Student: The target is CheD, a probable chemoreceptor glutamine deamidase from Cytophagales, possibly just one domain of it. The site is a patch of loops and helix, and the binder is a nanobody.

Target sequence: MEIVTNKHFLYPSGLYASKKPTLVTTILGSCVAVCLYDSLNKFGGINHYMLSYWDGTGMPTPKWGDHAIRKLLENMLGMGAEKKYMQAKIFGGSCRRGSSDVFNIGSNNILVAETCLAKLQIPIVARHTGGSIPRKLIYHTNTGSVDVYNLLSTTTDPE

Starting nanobody, numbered sequentially like the target: QVQLVESGGGLVQAGASLRLSCAASGSRVNNLNAFMGWYRQAPGKQRELVAAIRNVGDRTNYADSVKGRFTISRDRAKNMVYLQMNSLKPEDTAVYYCNFQVITSSGIPSSWGQGTQVTVSS

A model of the two together, with the target as the first chain:
């Protein structure tokens, strides 16, 4: 049984991929994390994006989901990942209780993950999305496992 | 800014159909983070969502009171959004407003049309 000593905290707009076994922690309100895992080569990566589609201003950065997902895949392929063994898990996209909009930041962020991953032909093998309570994740890059903790919080937007 | 112009309202008998149209113009009408919808306001009541459609994926949402009777759709080439209203009931009587919203880093700004009256007589 391998003990993982490398730890990384992933902030909003962040992106992390490594062949070194790593425990990646991130906290999600309306933001979404996409976890990619290569089941053959046994390594993974994760993003944490805040908004769905890049609006065309400035530089496209990983705060935009369409860019963050493509960039994460590019980084993993550049490290030797093989797309046909790639699996995705998606997390986050909560919306504060009492929000009046049927379409909101959280649901938009979930949709961009579903849309982009479908276009890339990467299967979503697990999800823990939506709801009204923010989440803490611990992503194990060497196994693809994700521990999910609901945060009992009085704040309305804990991202 | 997005400008919205509704049309297609009128007076009809219960059980009839109407089709509302909304012409959208301006910057950001094709923004992928945007969505359009129809709201209505009956006398003495708050404005309520009727139906909404996203710019990306054409995903729709309907109020429970109109499911199965109303259909929202769009023509992307003409920047038009439509609400097909079938099996109209007197309780559908309201001013119907077209709405445009876009999710941005600073919030979710919205634009409203002037409204079009729909009156359903028993």
């Amino acid at each position: 049984m391998e003990i993982v000593t490398n730890k990384h905290f992933l902030y909003p707009s962040g992106l992390y991929a490594s062949k070194k076994p790593t425990l990646v922690t991130t906290i999600l309100g309306s933001c979404v994390a996409v976890c990619l895992y290569d089941s053959l080569n046994k390594f993974g990566g994760i993003n944490h994006y805040m908004l769905s589609y890049w609006d065309g201003t400035g530089m496209p950065t990983p705060k935009w989901g369409d860019h963050a997902i493509r960039k994460l895949l590019e980084n993993m392929l550049g490290m030797g990942a093989e797309k046909k063994y790639m699996q995705a898990k998606i997390f986050g996209g909560s919306c504060r209780r009492g929000s009046s909009d049927v379409f909101n930041i959280g649901s938009n962020n979930i949709l961009v993950a579903e849309t982009c991953l479908a276009k890339l032909q990467i299967p979503i093998v697990a999800r823990h999305t939506g709801g009204s309570i923010p989440r803490k994740l611990i992503y194990h890059t060497n196994t693809g496992s994700v521990d999910v903790y609901n945060l009992l919080s009085t704040t309305t937007d804990p991202e | 800014q997005v400008q919205l112009v509704e049309s297609g309202g009128g007076l009809v008998q219960a059980g009839a159909s109407l089709r509302l149209s909304c012409a959208a113009s301006g910057s950001r009408v094709n923004n992928l983070n945007a969505f359009m919808g129809w709201y209505r306001q009956a006398p003495g009541k708050q404005r309520e969502l009727v139906a909404a459609i996203r710019n990306v994926g054409d995903r729709t949402n309907y109020a429970d009171s109109v499911k199965g009777r109303f259909t929202i759709s769009r023509d992307r080439a003409k920047n038009m959004v439509y609400l097909q209203m079938n099996s109209l009931k007197p309780e559908d009587t309201a001013v119907y407003y077209c709405n445009f919203q876009v999710i941005t880093s600073s919030g979710i700004p919205s634009s409203w049309g002037q409204g079009t009256q729909v009156t359903v007589s028993s």

How should I read the outcomes?

Tutor: All structures and binding effects here are computed, and only experiments could confirm them. Each round is compared with the reference, the best design so far. Substitutions always refer to the binder.

Student: What happens with A52L+T104L?

Tutor: Ala52 in CDR2 packs against target Phe103, and Thr104 in CDR3 grazes target Leu51. The variant ranks lower, with no reliable pose. One or both leucines may be too bulky.

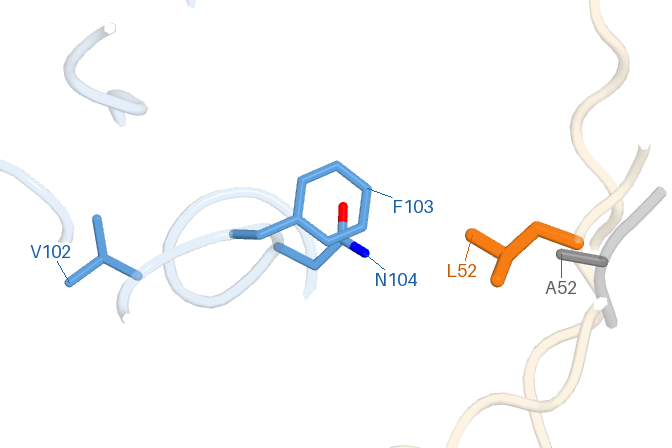
A52L near target Val102, Phe103 and Asn104, with old side chains gray, new ones orange and target residues blue. Each close-up shows one of several predicted models, with close polar atoms joined by dashes; the text counts only contacts that most of the models share.

Student: And N33Q+R54K?

Tutor: Asn33 in CDR1 lies against target Tyr53 and hydrogen-bonds to its backbone and to target Asn108. Arg54 in CDR2 contacts target Phe103, Asn108 and Leu111, hydrogen-bonding to Ser107 and Asn108. This is a far poorer predicted binder, and its placement is uncertain. Even similar side chains change reach and geometry, which could break those bonds.

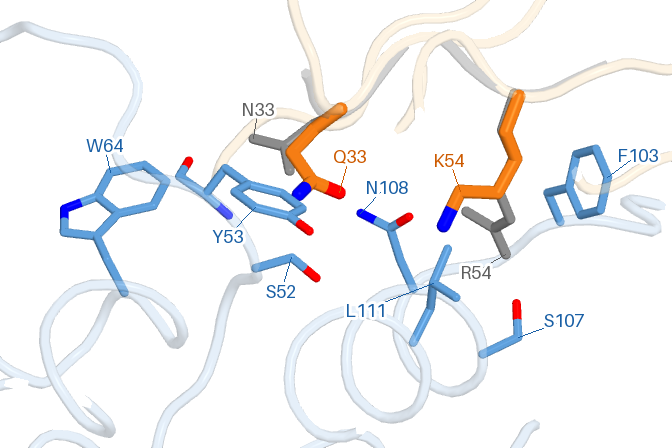
N33Q+R54K laid onto the earlier pose, near target Tyr53, Phe103, Ser107 and Asn108.

Student: What about L32K+R54A?

Tutor: Leu32 in CDR1 rests on target Tyr53, and Arg54 has the contacts just described. The modelled interaction gets stronger, making this the reference. Lys32 still rests on Tyr53, Ala54 only brushes target Phe103, and binder Arg59 gains a hydrogen bond to target Asn108. Shrinking residue 54 may let this other arginine take over, though the two substitutions cannot be separated.

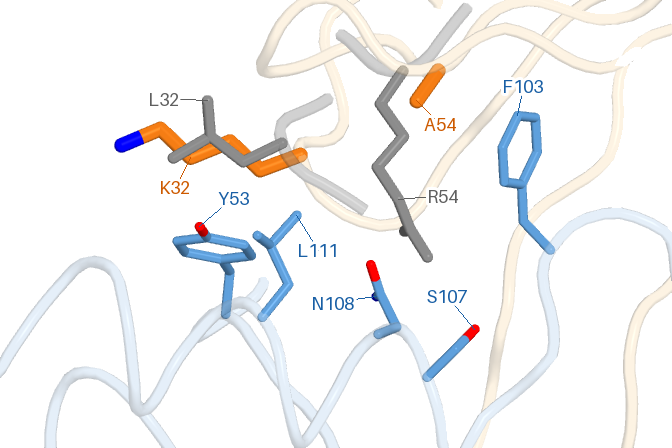
L32K+R54A beside target Tyr53, Phe103, Ser107, Asn108 and Leu111.

Student: How does K32L+R59K fare?

Tutor: Lys32 contacts target Tyr53, while Arg59 in CDR2 lies against target Phe103 and Leu111 and bonds to Asn108. The pair is computed to be unfavorable. Leu32 keeps Tyr53, but Lys59 retains only Phe103. Binder Asn33 regains its bond to Asn108 and Ala54 packs on Phe103, evidently without compensating. Lysine's charge probably cannot replace arginine's broad, hydrogen-bonding guanidinium group.

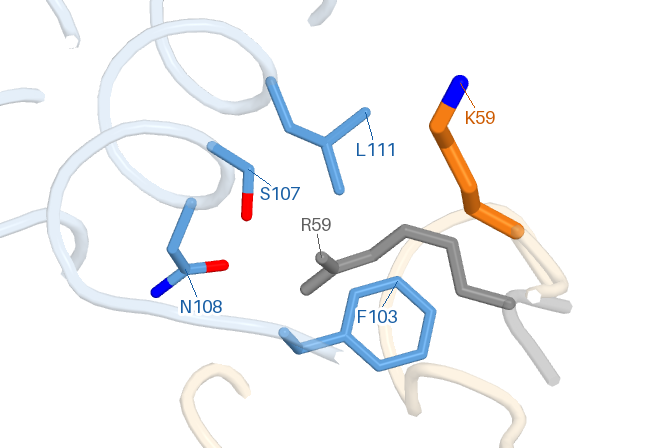
R59K near target Phe103, Ser107, Asn108 and Leu111.

Student: What does K32P+P109E do?

Tutor: Lys32 sits on target Tyr53, and Pro109 in CDR3 has no lasting target contact. The design ranks lower. Pro32 touches target Tyr53 and Asp55, binder Phe35 reaches target Asn108, and Glu109 makes no steady contact. The contacts don't explain the drop, though moving prolines could disturb the loops.

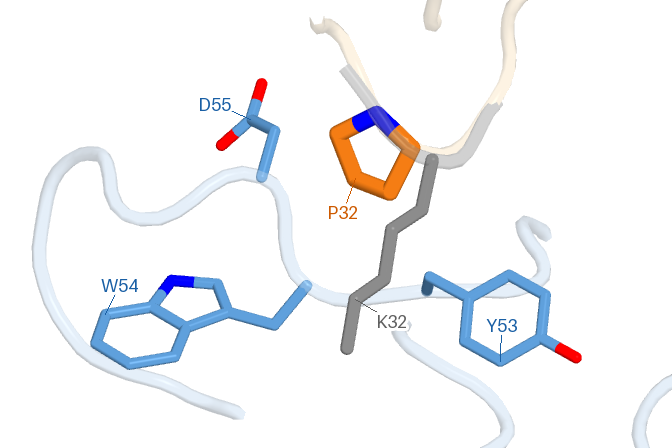
K32P beside target Tyr53, Trp54 and Asp55.

Student: And F35W+I103F?

Tutor: Phe35 in CDR1 meets target Phe103, while the binder's Ile103 in CDR3 lies against target Ile105 and Asn108. The modelled interaction gets much weaker, and no dependable pose emerges. Larger aromatic side chains may overcrowd this surface.

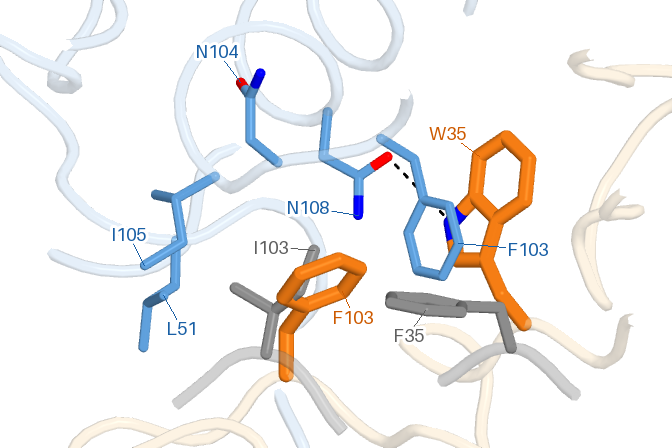
F35W+I103F near target Phe103, Ile105 and Asn108.

Student: What comes of R59G+I103L?

Tutor: Arg59 contacts target Phe103, Leu111 and Asn108, and Ile103 contacts target Ile105 and Asn108. The variant ranks far lower and lacks a trustworthy pose. Glycine removes the whole arginine side chain and loosens the backbone, so it is the likelier cause.

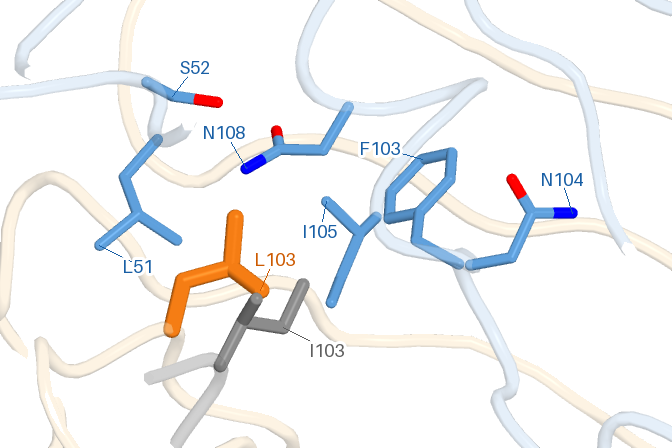
I103L near target Asn104, Ile105 and Asn108.

Student: How about F35V+A52L?

Tutor: Phe35 and Ala52 both pack against target Phe103. The combination is computed to be strongly unfavorable. Val35 and Leu52 still touch that ring, so touching alone is insufficient. Perhaps it needs a broad aromatic partner at 35 and clearance at 52.

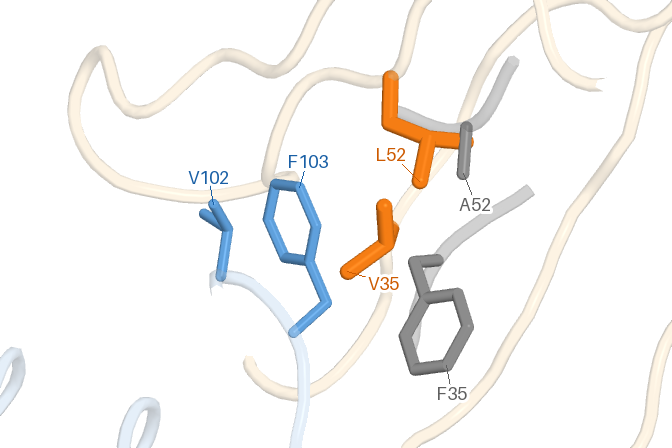
F35V+A52L beside target Val102 and Phe103.

Student: And A52Y+T104F?

Tutor: Ala52 adjoins target Phe103, and Thr104 skims target Leu51 and Ile105. The result is a much poorer predicted binder with no convincing pose. As in the first round, both positions grow, suggesting that at least one has little room.

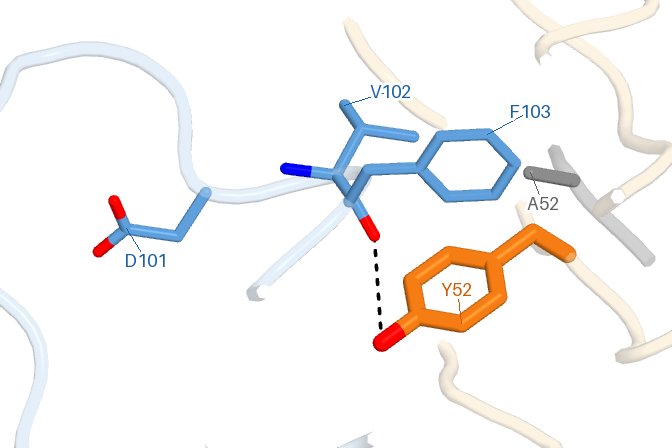
A52Y near target Asp101, Val102 and Phe103.

Student: What happens with I103L+S106R?

Tutor: Ile103 lies against target Ile105 and Asn108, whereas Ser106 in CDR3 has no steady partner. This design ranks higher and becomes the reference. Leu103 keeps both contacts and adds target Asn104, while Arg106 finds no lasting contact. Leucine's different branching may fit better, although arginine could help indirectly. This also points to R59G as the problem in the earlier pairing.

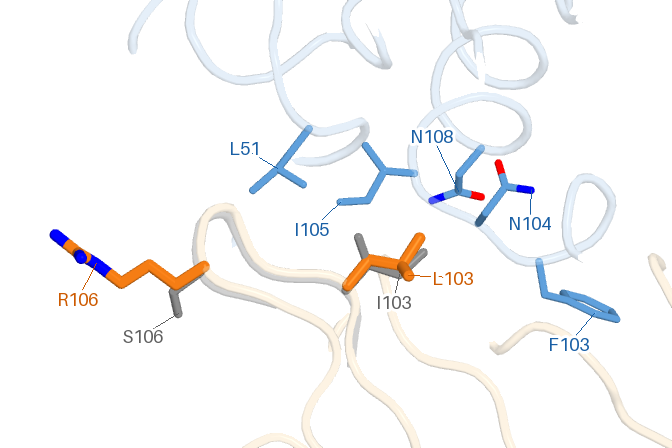
I103L+S106R, with target Asn104, Ile105 and Asn108 nearby.

Student: What about F35N+L103I?

Tutor: Phe35 rests on target Phe103, and Leu103 on target Asn104, Ile105 and Asn108. The modelled interaction weakens sharply. Asn35 still touches Phe103, and Ile103 keeps leucine's partners and adds Phe103. Binder Leu49 and Ile108 also pick up target Val102 and Asp101, respectively. The contacts don't account for the loss, but a small polar amide is plausibly a poor replacement for ring-to-ring packing.

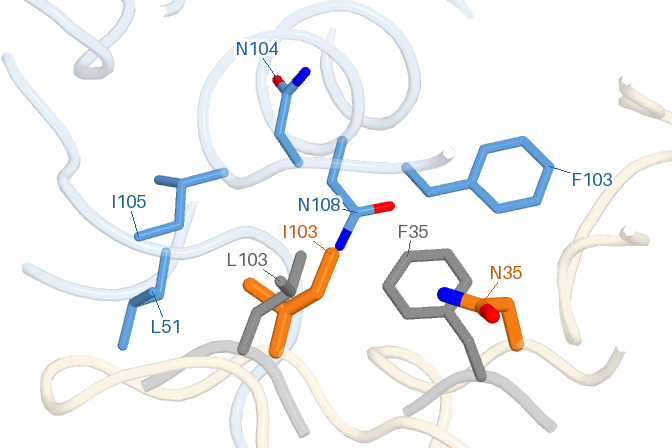
F35N+L103I near target Phe103, Asn104, Ile105 and Asn108.

Student: How does A54T+T60L turn out?

Tutor: Ala54 and Thr60, both in CDR2, only brush target Phe103. The variant is a better predicted binder and takes over as the reference. Thr54 now packs against the ring, while Leu60 stays marginal. Binder Leu49 gains target Val102, binder Asp58 gains target Leu111, and binder Ile108 gains target Asp101. Threonine may fill a gap without crowding Arg59, but either substitution could be responsible.

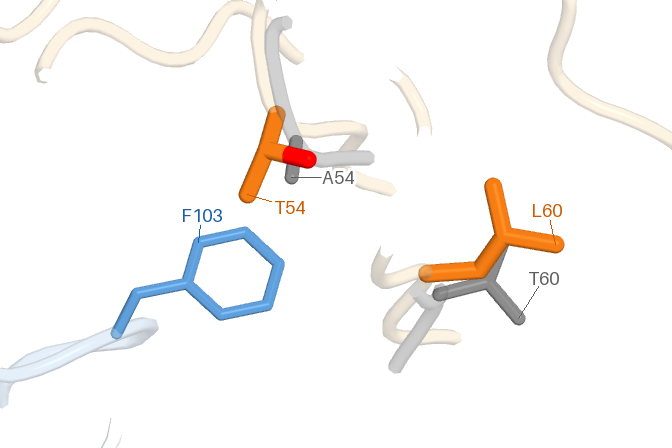
A54T+T60L beside target Phe103.

Student: And N33L+D58S?

Tutor: Asn33 lies against target Tyr53 and bonds to its backbone, and Asp58 in CDR2 touches target Leu111. The design ranks far lower, its pose unresolved. Leucine's side chain cannot hydrogen-bond. Together with the glutamine variant, this suggests that 33 needs both asparagine's polarity and its length, though neither substitution appears alone.

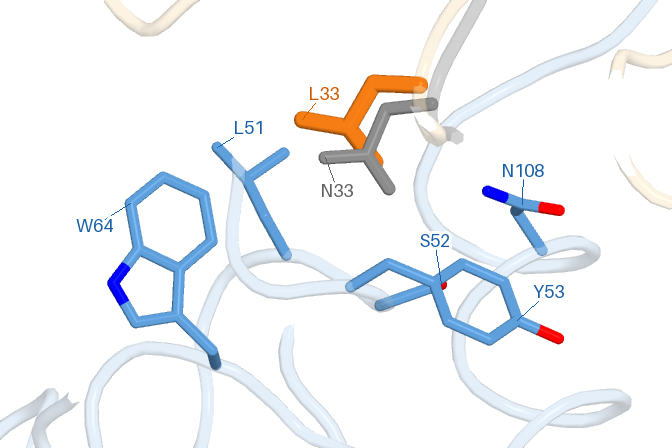
N33L laid onto the earlier pose, near target Ser52, Tyr53 and Asn108.

Student: What does T54V+V56P do?

Tutor: Thr54 contacts target Phe103, and Val56 in CDR2 contacts target Tyr53. The change is computed to be highly unfavorable, and the binder shifts. Val54 keeps Phe103, while Pro56 touches target Ser52, Tyr53, Asn108 and Leu111. Binder Asn33 bonds to target Ser52, Arg59 bonds to the backbone of target Phe103, and binder Gln101 meets that ring. However, binder Leu49, Ala52 and Asp58 lose their packing on target Val102, Phe103 and Leu111, respectively. Proline may reshape CDR2 into a poorer overall fit.

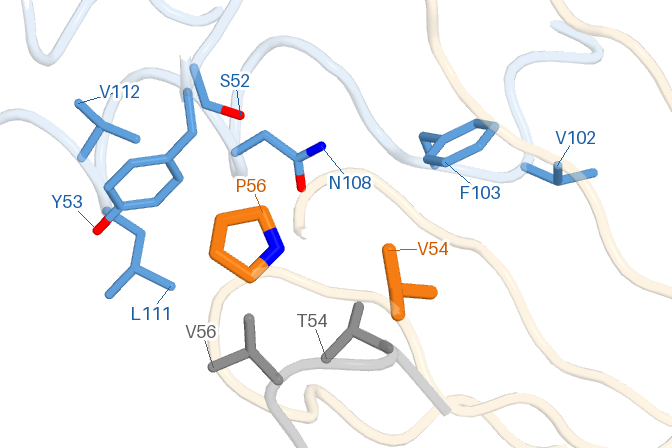
T54V+V56P with the old binder laid onto the new pose, near target Ser52, Tyr53, Phe103, Asn108 and Leu111.

Student: How about G57A+L103I?

Tutor: Gly57 in CDR2 has no steady target contact, and Leu103 meets target Asn104, Ile105 and Asn108. The modelled interaction gets far weaker. Ala57 touches target Leu111, but binder Asp58 loses it, and Ile103 lacks the Asn104 contact. The loop may need glycine's flexibility, and the result again fits a preference for leucine at 103.

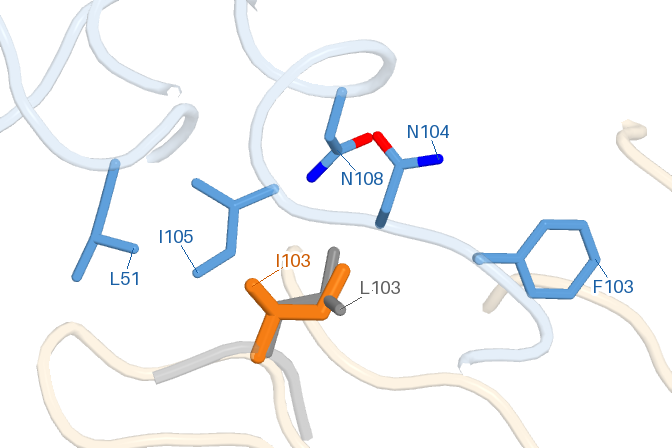
L103I near target Asn104, Ile105 and Asn108.

Student: And K32F+T104Y?

Tutor: Lys32 rests on target Tyr53, and Thr104 grazes target Leu51 and Ile105. This is a far poorer predicted binder, with no reliable placement. Every enlargement at 104 has now accompanied a lower rank, which suggests crowding, though Phe32 may contribute.

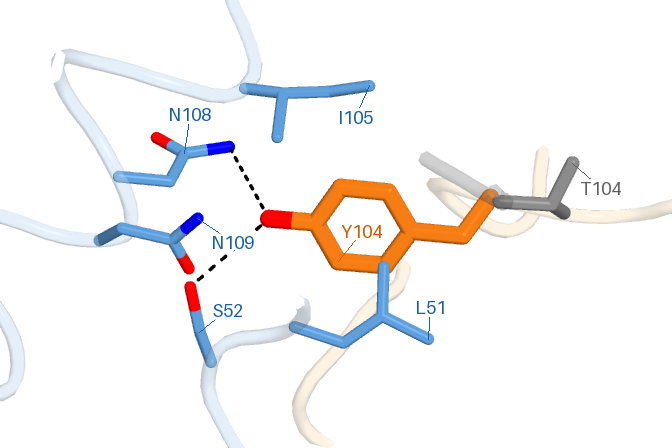
T104Y near target Leu51, Ile105 and Asn108.

Student: What happens with N31H+R59L?

Tutor: Asn31 in CDR1 barely reaches target Asp55. Arg59 lies against target Phe103, Asn108 and Leu111 and hydrogen-bonds to Ser107 and Asn108. The variant ranks far lower, and its pose is undetermined. Leucine cannot make those bonds, and the lysine and glycine variants also point to a need for arginine here.

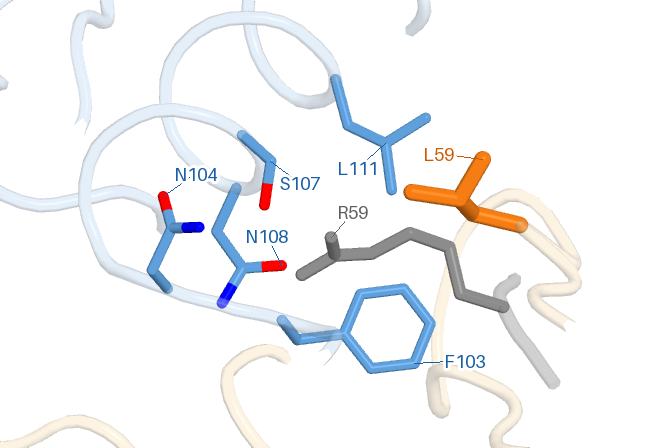
R59L near target Phe103, Ser107, Asn108 and Leu111.

Student: Which design is best overall?

Tutor: The one carrying L32K+R54T+T60L+I103L+S106R. It ranks far higher than the start, and its predicted interface is moderately confident.

Final sequence: QVQLVESGGGLVQAGASLRLSCAASGSRVNNKNAFMGWYRQAPGKQRELVAAITNVGDRLNYADSVKGRFTISRDRAKNMVYLQMNSLKPEDTAVYYCNFQVLTSRGIPSSWGQGTQVTVSS

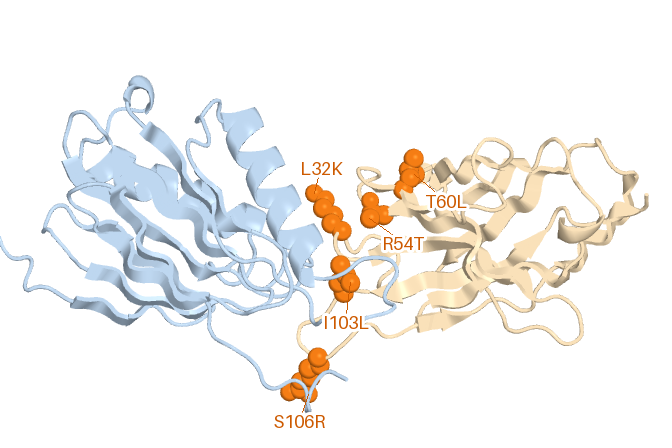
The final complex, with the target pale blue, the binder pale orange and side chains that differ from the start as orange spheres.

Student: So what does this target want from a binder?

Tutor: The predictions favor a close fit around target Phe103, using aromatic Phe35, small Ala52 and modest Thr54. Beside them, binder Leu49 and Asn61 meet target Val102, with Asn61 bonding to its backbone. Target Tyr53 takes packing from Lys32 and Val56, plus a backbone hydrogen bond from the short amide of Asn33. On the helix, the predictions favor Arg59 bonding to target Ser107 and Asn108 while covering Leu111, and Leu103 against target Ile105 and Asn108.

They disfavor replacing binder Asn33, Phe35 or Arg59, adding bulk at 52 or 104, and stiffening CDR2 at 56 or 57. Because the substitutions come in pairs, each of these preferences remains an inference.